# Fitting a nanobody to ribosomal protein L7AE

Exposed backbone groups, small hydrophobic patches and charged side chains lie close together at this site, so a binder has to compensate for the water it displaces from very different surfaces. The target was the large-subunit ribosomal protein L7AE from Bacillales incertae sedis, and the binder was a 121-residue nanobody. No experimental data stand behind the structures or binding outcomes described here; all are predictions.

Target sequence: MAYDELRRASRRIVGAKAVRRALEAGGVRLVVVARDAEEHVIAPIVALARRTGVPIELVDSMVELGRASGIDVGASVVALPREEE

Starting nanobody: QVQLVESGGGLVQAGGSLRLSCAASGFTSDDFQKYWYRQAPGKEREWVAAINGAGDYARYADSVKGRFTISRDNAKNTVYLQMNSLKPEDTAVYYCNVLDTRNIRRMRHYWGQGTQVTVSA

The predicted pose of the binder on its target:
């Protein structure tokens, strides 16, 4: 499920700071969190996504999340922006 | 232990309505995000709607926005999906899902068994 969404997306928001800003702005339709990321990195993101109703998906590792997002490094958190028209 | 039981699926003509229910047990509502997903034959499971634990924010996939409404009844620990103006492309098995966020290191999704919705032309 998460991999298909990541693969189909044309744009991705990578990194905890960028994802947090995007969630605060209300422009996120999905948050994907790596299970092996540091708790202090992902906890604020999870809390914010819970408050705003943005769905959260999990992947097993930062390596897998980075690869699925088309980058050469691991990622702790990736967000998909809302579709614009 | 967390258990989710969906009901309310069935056969309906295009333009009709159905209300799905998801009865939950084994947790308190506030710590769990609640979702509806669906899977059409030969397709991957897709997200449909979400409601946060407090119930004051709901989100929808673009394909159902304006037609479907997610809601909850905390007293009954139940989540609903009101589906209006149904189309044949809404035909799918609909799954209730909750995300347990009580322990960040142990977050997991729980899935129901699904309920079939069939919309005839």
């Amino acid at each position: 499920m998460a991999y298909d969404e990541l693969r189909r997306a044309s744009r991705r928001i990578v990194g905890a700071k960028a994802v947090r800003r995007a969630l605060e702005a209300g422009g996120v339709r999905l948050v994907v969190v790596a299970r092996d990321a540091e708790e202090h990195v992902i906890a604020p993101i999870v809390a914010l996504a819970r408050r705003t109703g943005v769905p959260i998906e999990l992947v097993d590792s930062m390596v897998e999340l980075g690869r699925a997002s088309g980058i050469d490094v691991g990622a702790s958190v990736v967000a998909l922006p809302r579709e614009e028209e | 232990q967390v258990q989710l039981v969906e009901s309310g699926g069935g056969l309906v003509q295009a333009g009709g309505s159905l209300r799905l229910s998801c009865a939950a047990s084994g947790f308190t509502s506030d710590d769990f995000q609640k979702y509806w997903y669906r899977q059409a034959p030969g397709k991957e499971r897709e997200w449909v709607a979400a409601i946060n634990g407090a119930g004051d924010y709901a989100r929808y996939a673009d394909s159902v926005k304006g037609r479907f409404t997610i809601s909850r009844d905390n007293a009954k620990n139940t989540v609903y999906l009101q589906m209006n103006s149904l189309k044949p492309e809404d035909t799918a098995v609909y799954y209730c899902n909750v995300l347990d966020t009580r322990n960040i290191r142990r977050m997991r999704h729980y899935w129901g068994q699904g309920t079939q919705v069939t919309v005839s032309a």

Numbering runs sequentially along each chain, without an antibody scheme, and residues belong to the nanobody unless marked as the target's. Each mutant carried one replacement in the parent sequence, meaning the best design up to that point.

## CDR1, CDR2 and the end of the target helix

The first mutant changed Gln33 to Arg in CDR1. The glutamine lay against target Arg50 and hydrogen-bonded to the backbone of target Ala49 and Val54. What the replacement did, basically, was sharply reduce predicted binding. The complex could not be modelled reliably, though a longer, positive side chain was plausibly a poor neighbour for target Arg50.

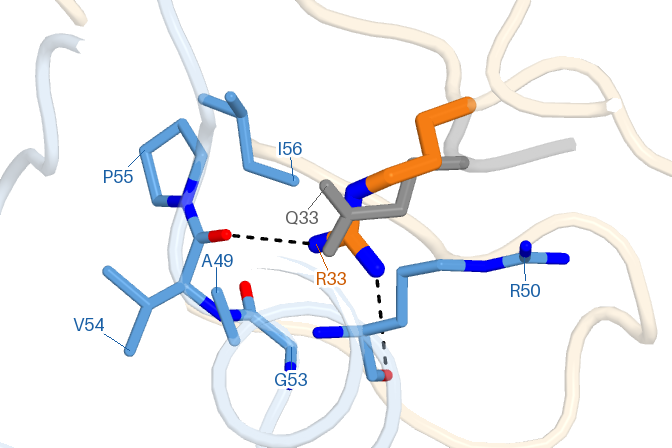
Gln33 to Arg near target Ala49, Arg50 and Val54, with the old side chain gray, the new one orange and target residues blue. Here and below, any dashes link polar atoms that lie close in one sampled model; the text counts only contacts that most of the models share.

Ala50 to Thr altered a CDR2 residue that only grazed target Gly53 and Pro55. Predicted affinity stood about level with that of the parent sequence, which was kept. Threonine merely brushed the proline, and Asn52 lost its hydrogen bonds to the target backbone at no evident cost.

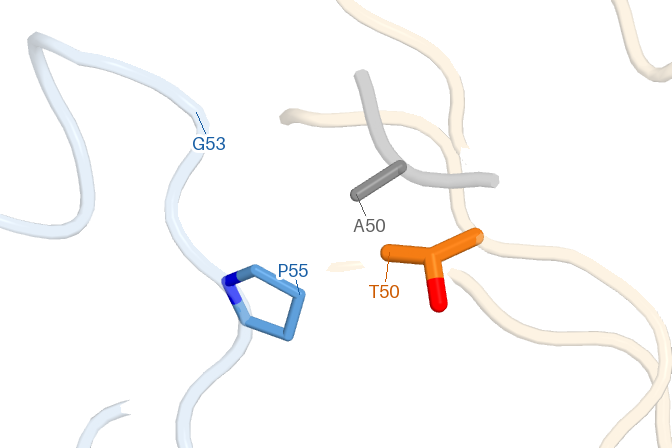
Ala50 to Thr beside target Gly53 and Pro55.

Tyr57 to Trp enlarged a ring that rested on target Arg51 and Thr52. With this replacement, binding was expected to persist essentially unchanged, and tyrosine stayed. The indole lay on target Gly53 instead, and Asn52 again lost its backbone bonds, suggesting an exchange of contacts with no net gain.

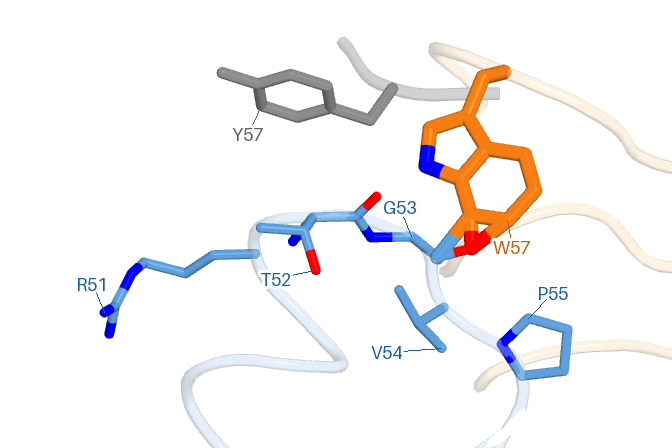
Tyr57 to Trp near target Arg51, Thr52 and Gly53.

Asn52 to His replaced the amide that made those bonds, to the backbone of target Arg50 and Arg51. The computed verdict was diminished affinity versus the parent sequence. No dependable pose emerged, so a poor fit of the bulkier ring was only a guess.

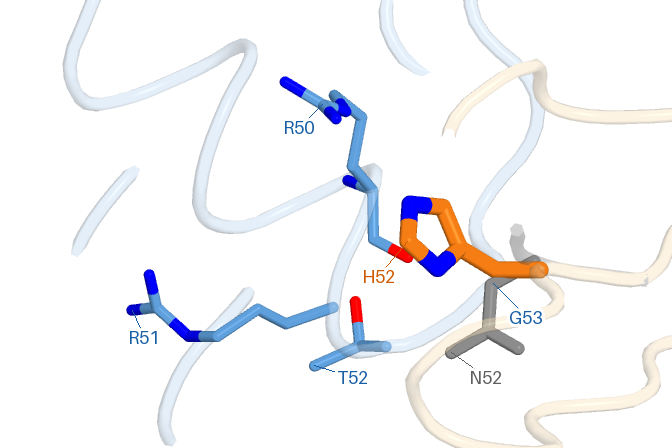
Asn52 to His, laid onto the earlier design's pose, near target Arg50 and Arg51.

Phe32 to Asp put a charge at a CDR1 position with no steady target contact. Relative to the parent sequence, it seemed to leave modelled complex formation unaffected, and was not retained. Aspartate scarcely reached target Arg50 and formed no salt bridge, while Asp30 lost its backbone hydrogen bond to that arginine.

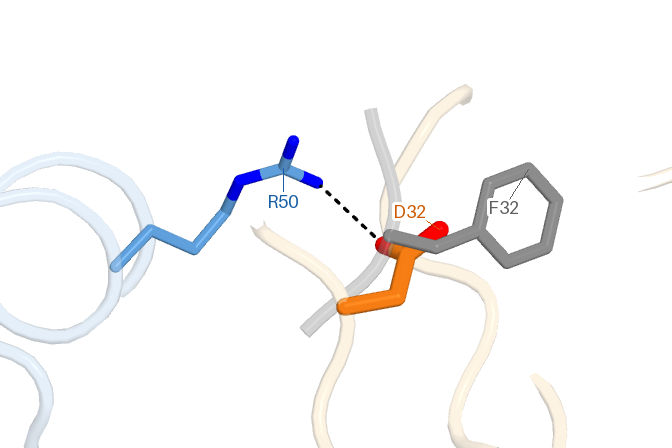
Phe32 to Asp beside target Arg50.

## CDR3 at the target strand

Leu99 to Val shortened a side chain that sat against target Ile56. What this did was greatly reduce predicted binding. There was no trustworthy pose to explain it, but valine may have been too short to cover the hydrophobic surface of the strand.

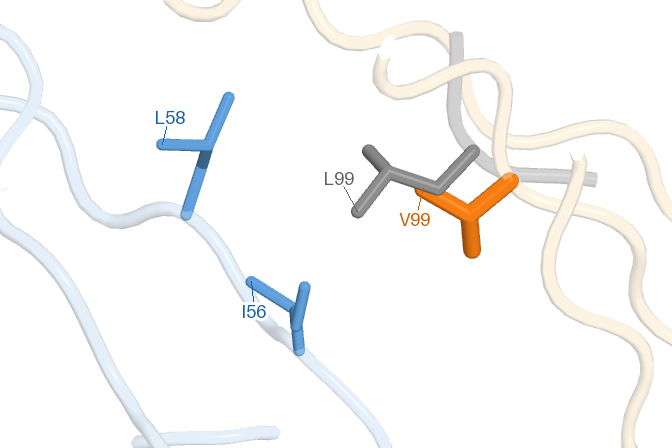
Leu99 to Val near target Ile56 and Leu58.

## Around the turn at target Gly53

Asp56 to Asn neutralized a CDR2 residue at the fringe of target Arg51. Computed affinity stood roughly level with that of the parent sequence, still the starting nanobody. Asparagine made no steady contact, so the charge had probably contributed little.

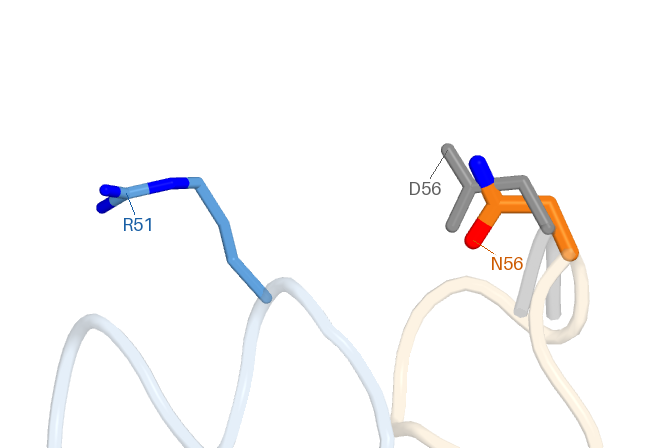
Asp56 to Asn beside target Arg51.

Arg59 to Asn replaced a long cation that hydrogen-bonded to the backbone of target Thr52. With it, binding was expected to strengthen, and this mutant became the parent sequence. Asn59 nestled against target Gly53, bonding to its backbone and to target Arg82. That arginine also gained a hydrogen bond to the Tyr60 backbone and a salt bridge with Asp62. A short, neutral amide likely fitted the turn better and let the target's cation approach.

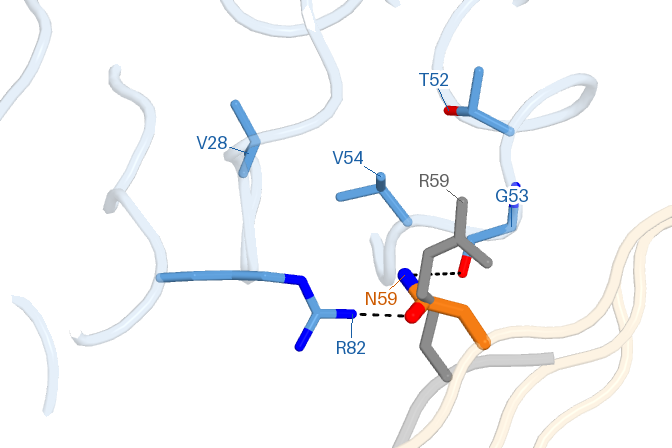
Arg59 to Asn near target Thr52, Gly53 and Arg82.

Asn52 to Glu came next, in a parent where the asparagine bonded to the backbone of target Arg51. Its predicted status was diminished affinity. Glutamate leaned on target Arg50 without that bond, probably because a carboxylate has no hydrogen to donate to a backbone carbonyl.

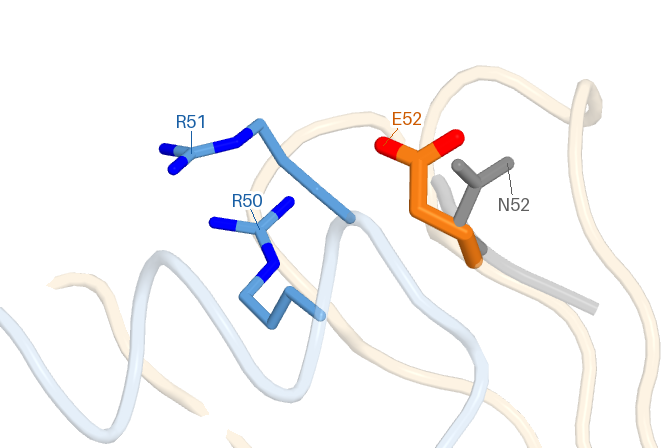
Asn52 to Glu beside target Arg50 and Arg51.

Gln33 to Tyr replaced a residue that now touched target Arg50 and bonded to the backbone of target Val54. Relative to the parent sequence, it seemed to disfavor complex formation in the model. Yet tyrosine bonded to the backbone of target Arg50, Gly53 and Val54. Although Tyr37 lost touch with target Met1, the contacts did not readily explain the decline.

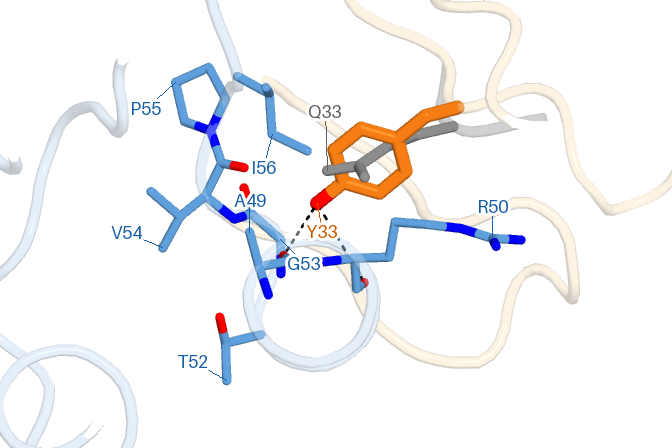
Gln33 to Tyr near target Arg50, Gly53 and Val54.

Ala50 to Val added branching where alanine just brushed target Gly53. Its basic effect was to reduce predicted binding. Valine pressed on that glycine, but Asn59 lost its own packing there and Tyr60 its bond to target Arg82. Bulk close to the backbone may have displaced a useful neighbour.

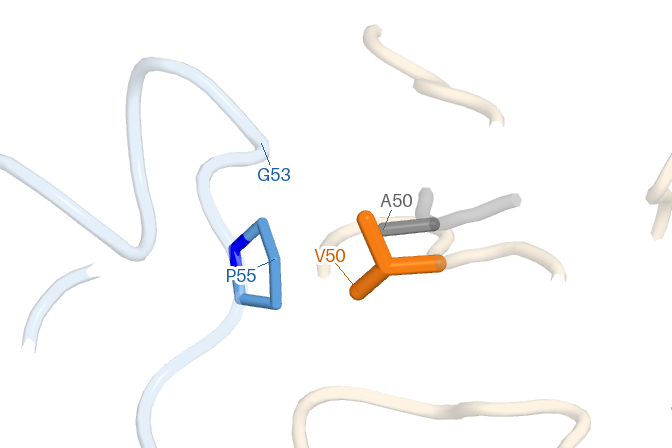
Ala50 to Val beside target Gly53 and Pro55.

Tyr57 to Ala removed a ring spread over target Arg51, Thr52 and Gly53. Predicted affinity stood above that of the parent sequence, and Ala57 was carried forward with Asn59. Alanine still touched target Thr52, Gln33 and Asn59 gained bonds to the target backbone, and Ala50 met target Pro55, although Tyr60 and Asp62 let go of target Arg82. Since tryptophan had changed little, either ring may have hindered close seating on the turn.

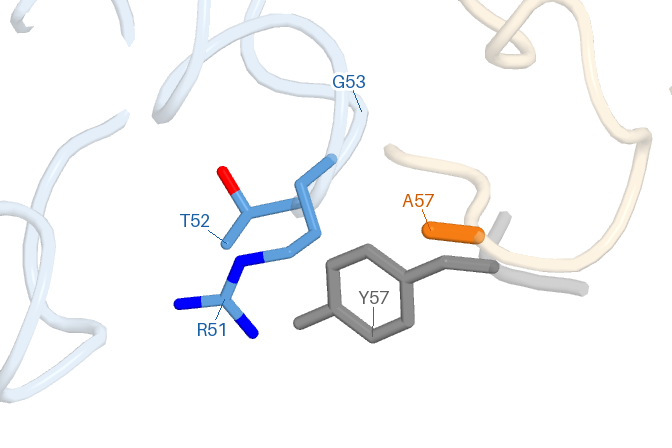
Tyr57 to Ala near target Arg51, Thr52 and Gly53.

Asn52 to Glu was then made in this new parent, where the amide bonded to the backbone of both target Arg50 and Arg51. Binding was expected to weaken greatly. Glutamate only rested against target Arg50, and the newly gained contacts of Gln33 and Ala50 disappeared, as though the longer side chain had undone the closer fit.

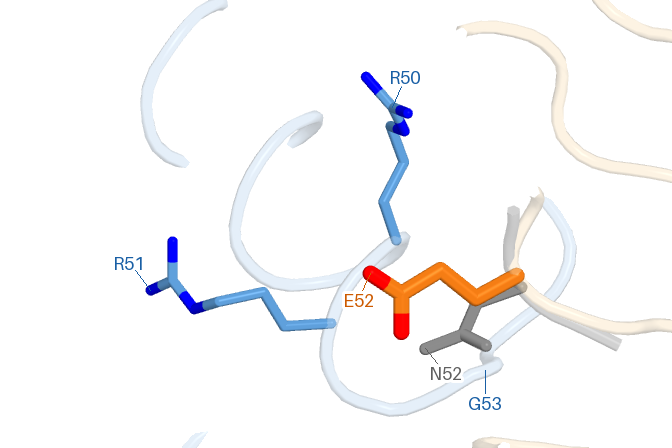
Asn52 to Glu near target Arg50, Arg51 and Gly53.

Ala50 to Leu extended the side chain now touching target Pro55. The computed verdict was improved affinity, and Leu50 joined the parent sequence. Leucine covered target Gly53, Val54 and Pro55, apparently outweighing contacts lost by Gln33, Ala57 and Asn59. It branches farther out than threonine or valine, which may have given it the necessary reach, though those were tried in different parents.

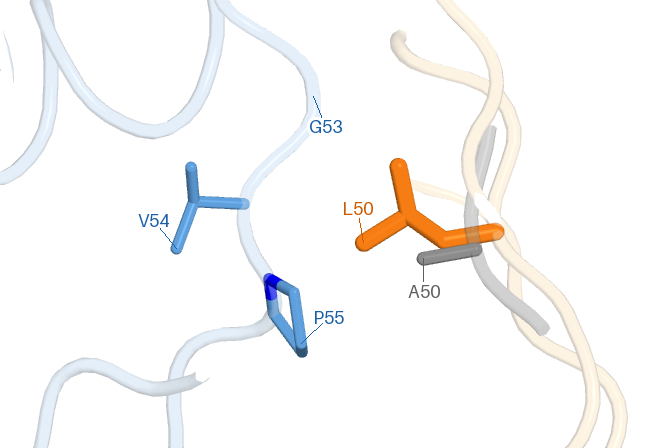
Ala50 to Leu beside target Gly53, Val54 and Pro55.

Leu50 to Asn put a polar group of similar size over the same three target residues. Relative to the parent sequence, it seemed to disfavor modelled complex formation. Asparagine bonded to the backbone of target Gly53 and touched target Pro55, while Asp30 and Asn52 lost bonds to target Arg50. Nonpolar coverage appeared to be worth more here than a hydrogen bond.

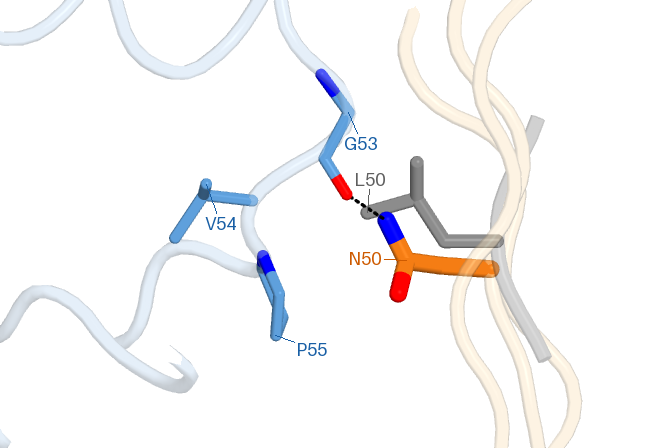
Leu50 to Asn beside target Gly53, Val54 and Pro55.

## CDR3 on the helix face

Ile104 to Val trimmed a side chain lying on target Glu39, Ile42, Ala43 and Val46. Essentially, it left predicted binding as it was, and isoleucine stayed. Valine reached the same residues, so the extra carbon seemed dispensable.

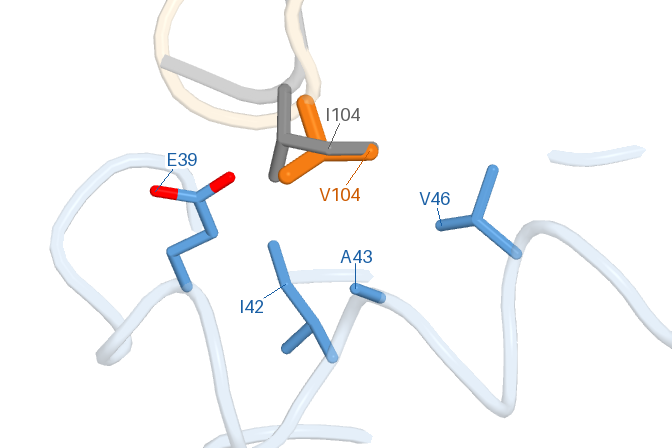
Ile104 to Val against target Glu39, Ile42, Ala43 and Val46.

## Target backbone on either side of the turn

Asn52 to Glu was also made alongside Leu50, with the amide still bonded to the backbone of target Arg50 and Arg51. Computed affinity stood below that of the parent sequence. This time glutamate formed a salt bridge with target Arg50, but Asp30 and Gln33 lost hydrogen bonds and Leu50 slipped off target Gly53. The charge pair apparently could not repay the disturbed fit.

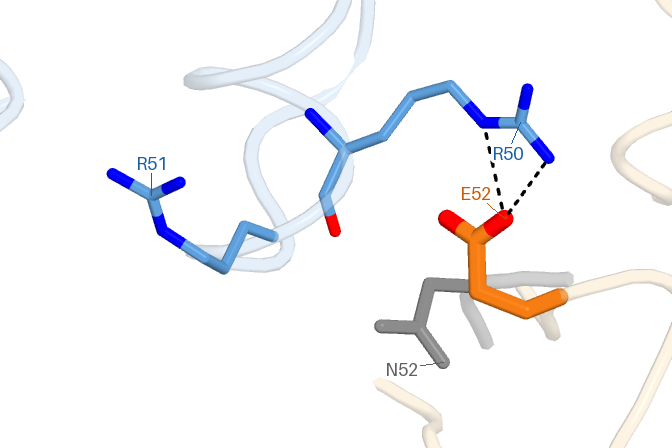
Asn52 to Glu next to target Arg50 and Arg51.

Tyr35 to Leu replaced a CDR1 residue that lay on target Pro55 and bonded to the backbone of target Ile56. With this replacement, binding was expected to weaken. Leucine hardly reached the proline and had no hydroxyl to offer the strand, so it probably failed at both of tyrosine's jobs.

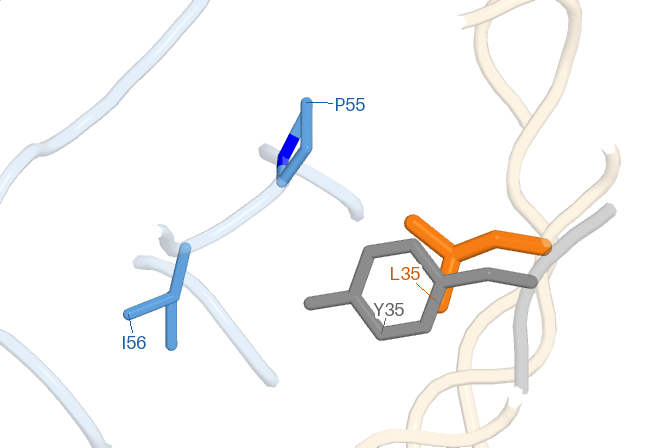
Tyr35 to Leu near target Pro55 and Ile56.

## The interface as a whole

The best design combined Arg59 to Asn, Tyr57 to Ala and Ala50 to Leu, all in CDR2. It was predicted to bind far better than the starting nanobody, with a confidently modelled interface.

Final nanobody: QVQLVESGGGLVQAGGSLRLSCAASGFTSDDFQKYWYRQAPGKEREWVALINGAGDAANYADSVKGRFTISRDNAKNTVYLQMNSLKPEDTAVYYCNVLDTRNIRRMRHYWGQGTQVTVSA

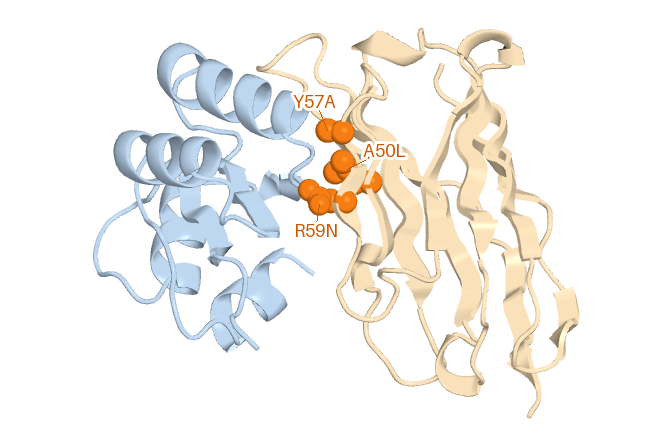
The final complex, with the target pale blue, the nanobody pale orange and the side chains of Leu50, Ala57 and Asn59 as orange spheres.

Around the target's Gly53 turn, the predictions favored neutral amides able to bond to backbone at nanobody positions 33, 52 and 59, a small residue at 57, and leucine's nonpolar reach at 50. Along the adjoining strand they favored keeping Tyr35 and Leu99, while the helix face accepted either isoleucine or valine at 104. Thr101, Arg105, Met107 and His109 also carried modelled contacts but were never varied.

The predictions disfavored arginine or tyrosine at 33, histidine or glutamate at 52, valine or asparagine at 50, and the shorter side chains tried at 35 and 99. On this target, they preferred a close fit to the backbone over an added salt bridge or extra hydrogen bonds that came at a neighbour's expense.